# Side-chain swaps in a minibinder against a PUA domain protein

The target is a PUA domain-containing protein from Thermoprotei.

Target sequence: MSYVRKPTNEELRFLRSIMNYQFMIDEADKVITDDVLLRVSKNTGRIRAVLDGATGKTIATLVASTHTFNLWLEGGLRLHRVVPKPKLRVIVFNEISDGVVEAKSTVFAKHVLSIDEDLRSGDEVLVVDEDDNLLCVGRLVLSPDEVMQLLVGPAVKVRECVKYESG

Starting binder: MSEKEREREEFKKLLDEELWEIIEKKAKEKGLDLNDELDRDKLLIDLLRDNGFEVESEYVNEEDFDDDVSKKGFNIIARRKKQ

Folding the sequences together gives this model.
């Protein structure tokens, strides 16, 4: 059971610090903006998610055991605006972009054109097409070297994608 | 076609024929359902291990938190075994 409320200034500072550290950025205030809302567990009082204040869309969920964020699409869109190429990106070939968005489950190494070399397996990533349009957010399974050297294997476990529009 | 069947077909399209045959064979041997995303994850983990990766996996079921932003599945981290 959970409820939604406004963050305190101290909570905003804390959450932004976690995000800046996790993604090695200094722009978390542009992702976790002053107008966000928090979803909080009634039973534990723990912050579970950061939400867009106007729409209620989930920006990110917070993993209590590791103090790390899992990105949802709104969070990915916000990060994508402030983080320059190639940071956080897994770039897939345009030919398979629709299939990735439709499948919503796995990006395979053979479909990756290039990847941010500073990523590690387990990192939250931005899956983009060749024109740097955001397709999905998810978690990197293989290291960048393994992604680029292998023809076989899952590269990204996808969490959420942009809306697929057929035709 | 159900949503799960459509997801299976899109998953299949992302694979080449040889890899799909390997995954189908493993699924049959283990009694796993290719329409089930969790079972597909298990097969991908097995594939990585068969190809010389150390795989750390953790099943995450965020349904215990009783919210609509939860997604269950496996967290998968793989590293090549040193030769």
């Amino acid at each position: 059971m959970s409820y939604v409320r406004k963050p305190t200034n101290e909570e905003l500072r804390f959450l932004r610090s976690i995000m800046n550290y996790q993604f090695m950025i200094d722009e978390a205030d542009k992702v976790i903006t002053d107008d966000v809302l928090l979803r909080v567990s009634k039973n534990t009082g723990r912050i579970r998610a950061v939400l867009d204040g106007a729409t209620g869309k989930t920006i990110a969920t917070l993993v209590a055991s590791t103090h790390t964020f899992n990105l949802w699409l709104e969070g990915g869109l916000r990060l994508h605006r402030v983080v320059p190429k190639p940071k956080l990106r897994v770039i897939v070939f345009n030919e398979i972009s629709d299939g990735v968005v439709e499948a919503k489950s796995t990006v395979f190494a053979k479909h990756v054109l290039s990847i941010d070399e500073d990523l590690r397996s387990g990192d939250e990533v931005l899956v983009v097409d060749e024109d740097d349009n955001l397709l999905c957010v998810g978690r990197l399974v293989l290291s960048p070297d393994e992604v680029m050297q292998l023809l076989v294997g899952p590269a990204v476990k996808v969490r959420e994608c942009v809306k697929y529009e057929s035709g | 076609m159900s949503e799960k069947e459509r997801e299976r077909e899109e998953f299949k399209k992302l694979l080449d024929e040889e890899l799909w045959e390997i995954i189908e064979k493993k699924a049959k041997e283990k009694g796993l359902d290719l329409n089930d995303e969790l079972d597909r994850d298990k097969l991908l983990i097995d594939l990585l291990r068969d190809n010389g990766f150390e795989v750390e996996s953790e099943y995450v079921n965020e349904e215990d938190f009783d919210d609509d932003v939860s997604k269950k599945g496996f967290n998968i981290i793989a590293r090549r075994k040193k030769q």

Every structure and binding outcome described here is computed rather than measured.

## F65E and D66A

Q: Binder loop residue F65 rests against target R48, while its neighbour D66 grazes target M1. What happens when they become glutamate and alanine?

A: The pair is predicted to be neutral, so the starting binder remains the parent sequence. E65 finds no lasting partner, and A66 only brushes target S2 and R39. The ring's contact with R48 seems dispensable here.

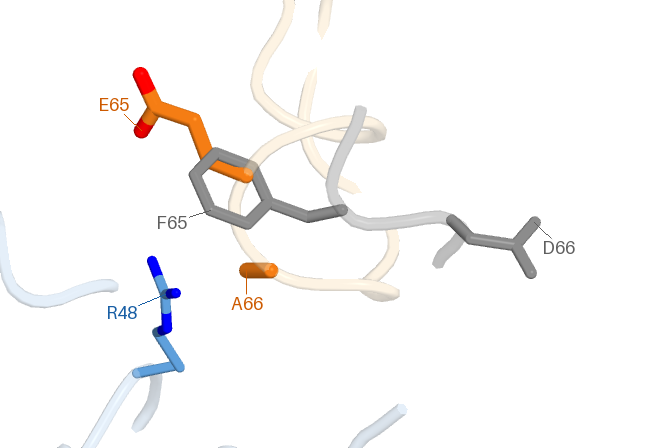
D66A and F65E near target R48, with old side chains gray, new ones orange and target residues blue. Dashes in these pictures mark polar contacts in a single prediction; the text goes by what most predictions agree on, which may be fewer bonds.

## L48K and I76K

Q: Binder L48, in helix 3, touches target P154, and binder I76, in strand 2, touches target V141. Can lysines take their places?

A: The calculation disfavors this variant and cannot place it reliably. Putting charges against nonpolar side chains is probably costly.

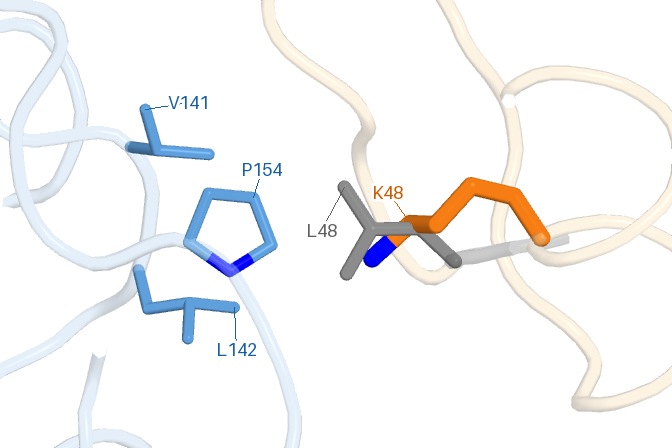
L48K overlaid on the earlier pose, near target V141, L142 and P154.

## L48K and F65Y

Q: What if the same swap beside target P154 comes with tyrosine at binder F65, next to target R48?

A: This is predicted to be deleterious, with no dependable binding pose. L48K is common to both disfavored variants, making it the suspect, though it is never tested alone.

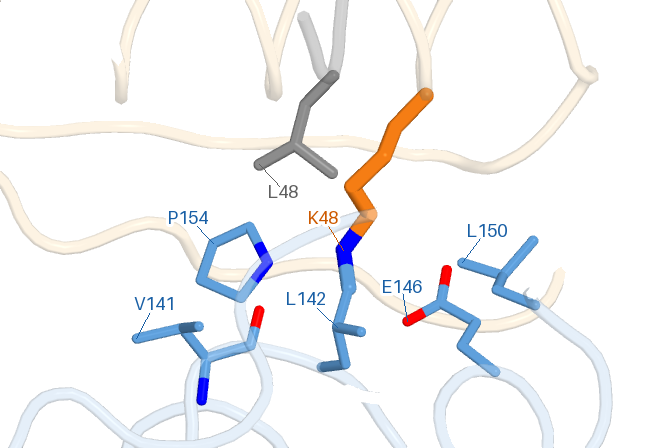
L48K with target V141, L142, E146, L150 and P154.

## E37S and R79K

Q: Binder E37, in helix 3, forms a salt bridge with target K157, and binder R79, in strand 2, skims target E146. How do serine and lysine fare?

A: They come out about even in the calculation, and the parent sequence stays. The pose is uncertain, so this says little about whether the bridge matters.

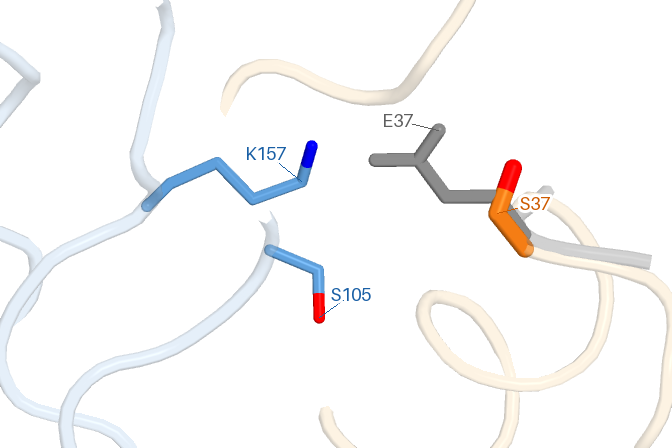
E37S near target S105 and K157.

## F11D and F53V

Q: Binder F11, in helix 1, meets target F108, while binder F53, in strand 1, covers target L142, E146 and L150. Can aspartate and valine replace these rings?

A: The swaps are disfavored by the calculation. No reliable pose emerges, plausibly because one hydrophobic contact acquires a charge while the other loses reach.

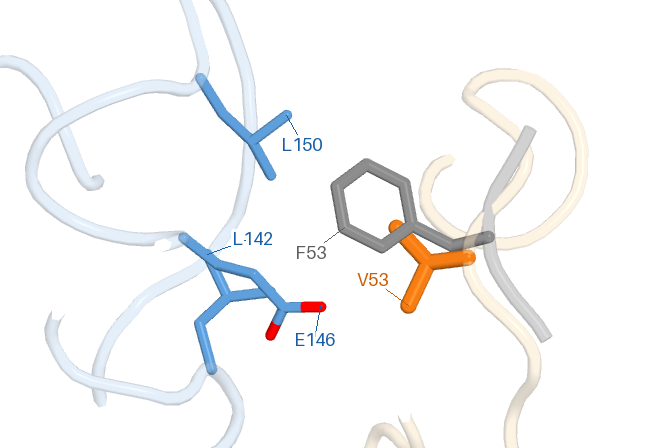
F53V beside target L142, E146 and L150.

## E10A and V60Y

Q: Binder E10, in helix 1, lies against target A103 and the like-charged E102. Binder V60, in strand 1, has no consistent partner. What do alanine and tyrosine do?

A: They are predicted to be strongly beneficial, and this variant becomes the parent sequence. A10 keeps the same neighbours, Y60 reaches target R159, and binder E7 gains a salt bridge to target K104. Relief of charge repulsion and the added aromatic surface may both contribute.

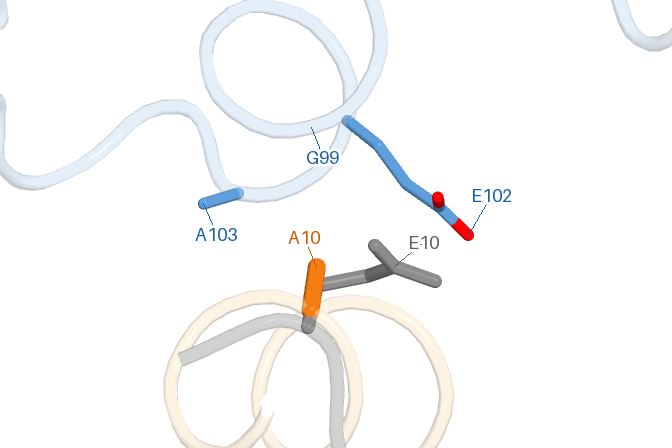
E10A near target G99, E102 and A103.

## D66W and R79N

Q: In the new parent sequence, D66 pairs with the charge of target R39, and R79 lightly touches target S121. What about tryptophan and asparagine?

A: The calculation strongly disfavors them and yields no trustworthy pose. Trading a salt bridge for a bulky ring may be responsible. The earlier, neutral variant with D66A used a small residue and had no such bridge to lose.

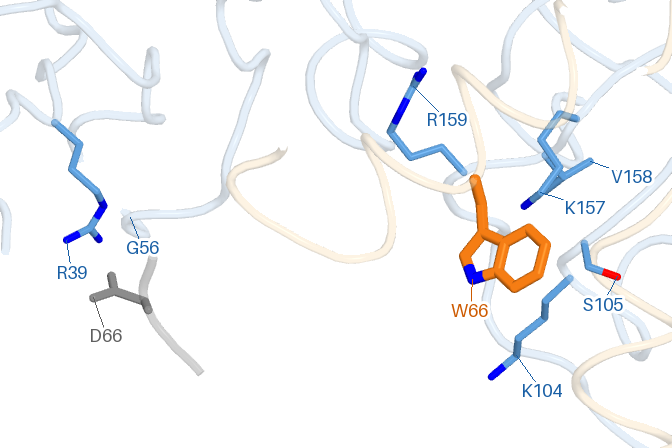
D66W overlaid on the earlier pose, with target residues including R39, K157 and R159.

## F11L and N75Q

Q: Binder F11 contacts target F108. Binder N75, in strand 2, hydrogen-bonds to target N70 and R159 and leans on R139. Are leucine and glutamine equivalent?

A: No, together they are predicted to be strongly deleterious. L11 still meets target F108, although binder L14 no longer does. Q75 stays against target R139 but loses the hydrogen bonds, which may require asparagine's shorter reach.

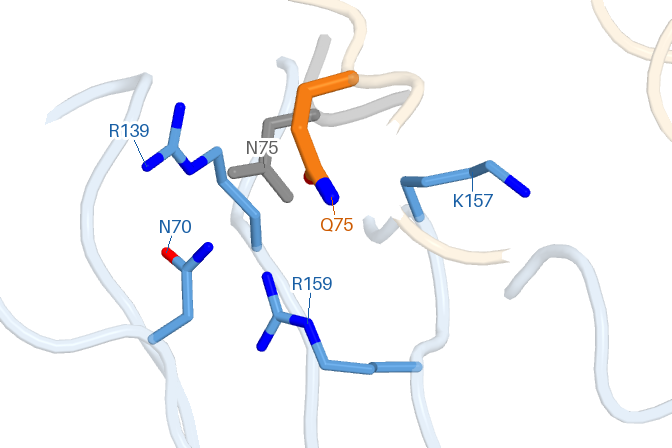
N75Q among target N70, R139, K157 and R159.

## N75K and I76L

Q: What if the binder's hydrogen-bonding N75 becomes lysine, and I76, against target V141, becomes leucine?

A: This variant is heavily disfavored by the calculation. L76 keeps its contact, but K75 gives up the hydrogen bonds and brings positive charge close to target R139. Position 75 looks the likelier cause.

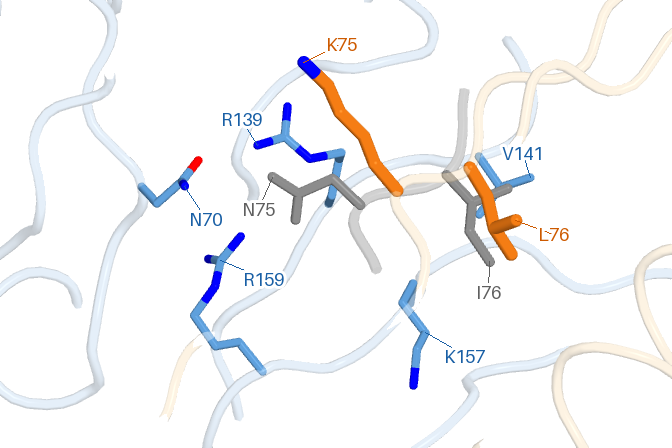
N75K and I76L with target N70, R139, V141, K157 and R159.

## L14Y and I76E

Q: Binder L14, in helix 1, nestles among target G99, F108 and H111, with backbone hydrogen bonds to K110 and H111. How does tyrosine fare there, with glutamate replacing binder I76 beside target V141?

A: The predicted effect is strongly deleterious, and the pose is unresolved. Tyrosine may crowd its site, while glutamate is a poor chemical match for valine.

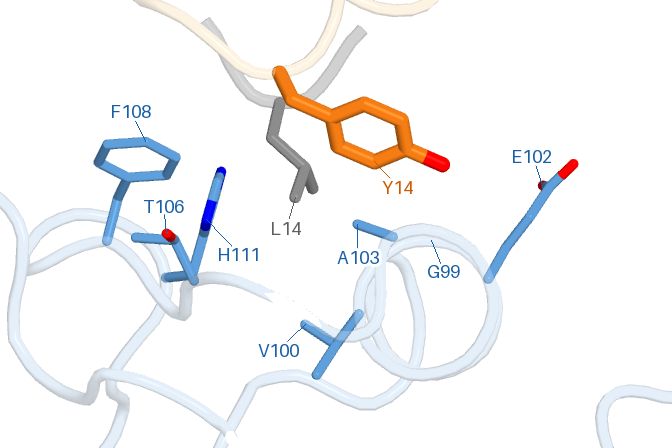
L14Y overlaid on the earlier pose, near target residues including G99, F108 and H111.

## E7Q and I76M

Q: Binder E7, in helix 1, bridges to target K104, and binder I76 sits on target V141. What follows from glutamine and methionine?

A: The pair is favored by the calculation and enters the parent sequence. Q7 only grazes target E102, A103 and K104, while M76 spans target V141 and K157. Binder E62 also gains a salt bridge to target R39. With contacts both lost and gained, the cause is unclear.

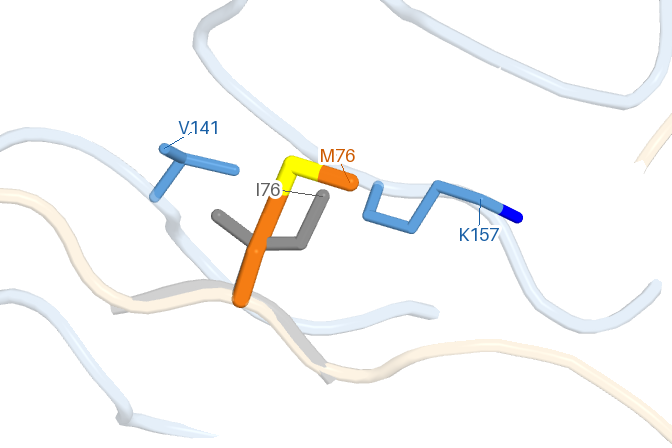
I76M beside target V141 and K157.

## D16G and M76I

Q: Binder loop residue D16 just reaches target K110, and binder M76 lies across target V141 and K157. What if they become glycine and isoleucine?

A: The change is predicted to be neutral, leaving the parent sequence in place. G16 remains marginal, and I76 touches the same residues as methionine. Either hydrophobic side chain appears acceptable at 76.

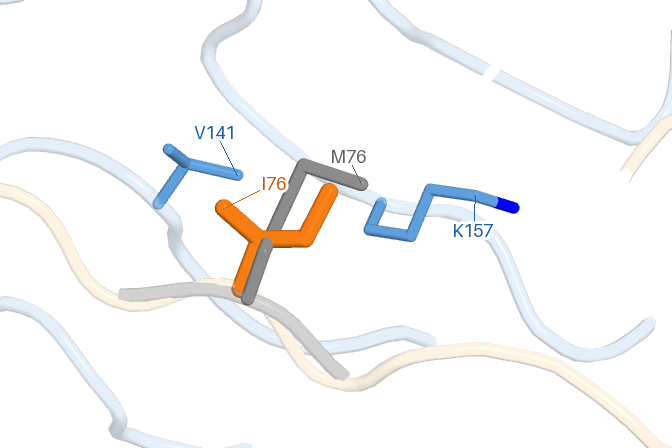
M76I next to target V141 and K157.

## V69M and K71F

Q: In a binder loop, V69 brushes target W72 and E160, while K71 rests on that tryptophan. Does the site suit methionine and phenylalanine?

A: The calculation disfavors the combination. F71 still contacts target W72, and M69 hardly reaches target R48. Binder E62 and F65 lose their contacts with target R39, suggesting an unhelpful loop rearrangement.

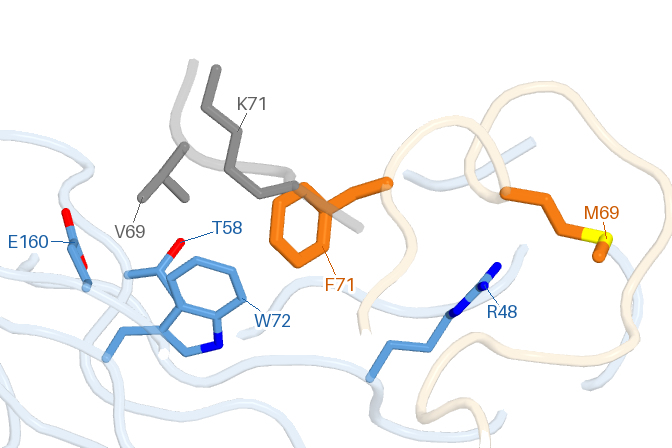
K71F and V69M with target R48, T58, W72 and E160.

## Y60L and K71I

Q: Binder Y60 lies against target W72 and R159, and binder K71 also meets W72. Can branched aliphatic side chains substitute?

A: They are predicted to be strongly deleterious. Neither L60 nor I71 holds a steady contact. This surface probably needs the reach of a ring or long chain more than hydrophobicity alone.

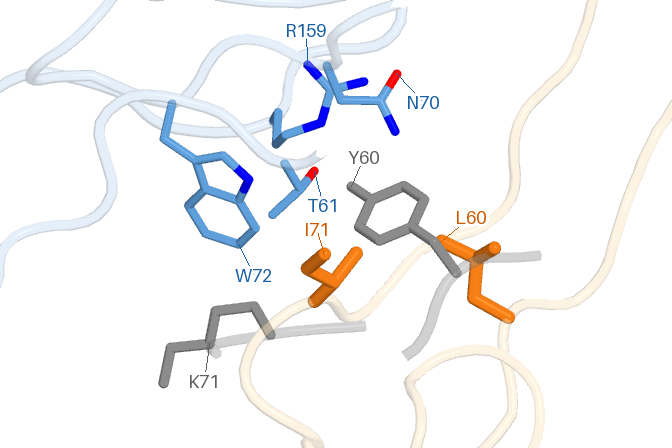
Y60L and K71I near target T61, N70, W72 and R159.

## L19E and M76I

Q: Binder L19, in helix 2, makes glancing contact with target V152. What happens with glutamate there, plus isoleucine for binder M76 beside target V141 and K157?

A: This variant is predicted to be beneficial and becomes the parent sequence. E19 settles against target V152 and forms a salt bridge with K110, while I76 retains target V141. Since M76I was neutral alongside D16G, the new bridge is the likelier explanation, though neither swap is isolated.

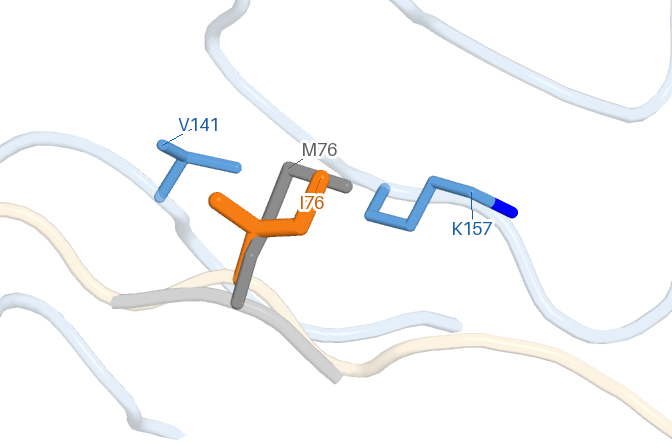
M76I with target V141 and K157.

## What the predictions favor

The best design carries E7Q, E10A, L19E and V60Y, and the calculation strongly favors it over the start.

Final binder: MSEKERQREAFKKLLDEEEWEIIEKKAKEKGLDLNDELDRDKLLIDLLRDNGFEVESEYYNEEDFDDDVSKKGFNIIARRKKQ

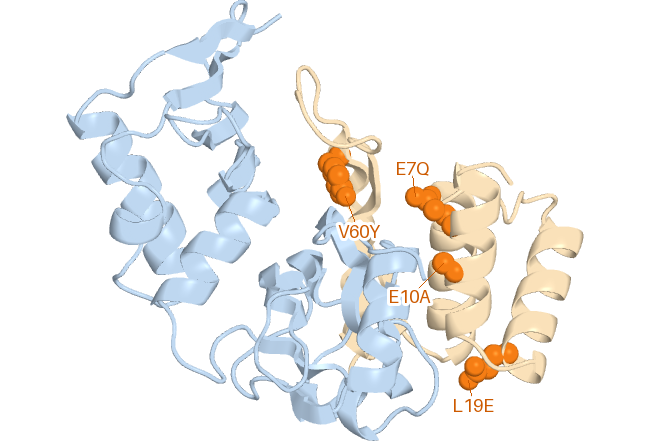
The final complex, with the target pale blue, the binder pale orange and side chains that differ from the start as orange spheres.

Because the swaps come in pairs, preferences at single positions are inferences. The predictions favor hydrophobic binder residues at the main contacts: F11 and L14 on target F108, L44 and L48 on target P154, F53 on target L142 and L150, and isoleucine or methionine at 76 on target V141.

Around these, they favor a small, uncharged residue at binder position 10 facing target E102, an acid at 19 facing target K110, and an aromatic ring at 60 against target W72 and R159. Binder N75 supplies hydrogen bonds to target N70 and R159 that neither longer replacement reproduces.

The predictions argue against charges at binder positions 11, 48 and 76, bulky rings at 14 and 66, and hydrophobic replacements for binder K71.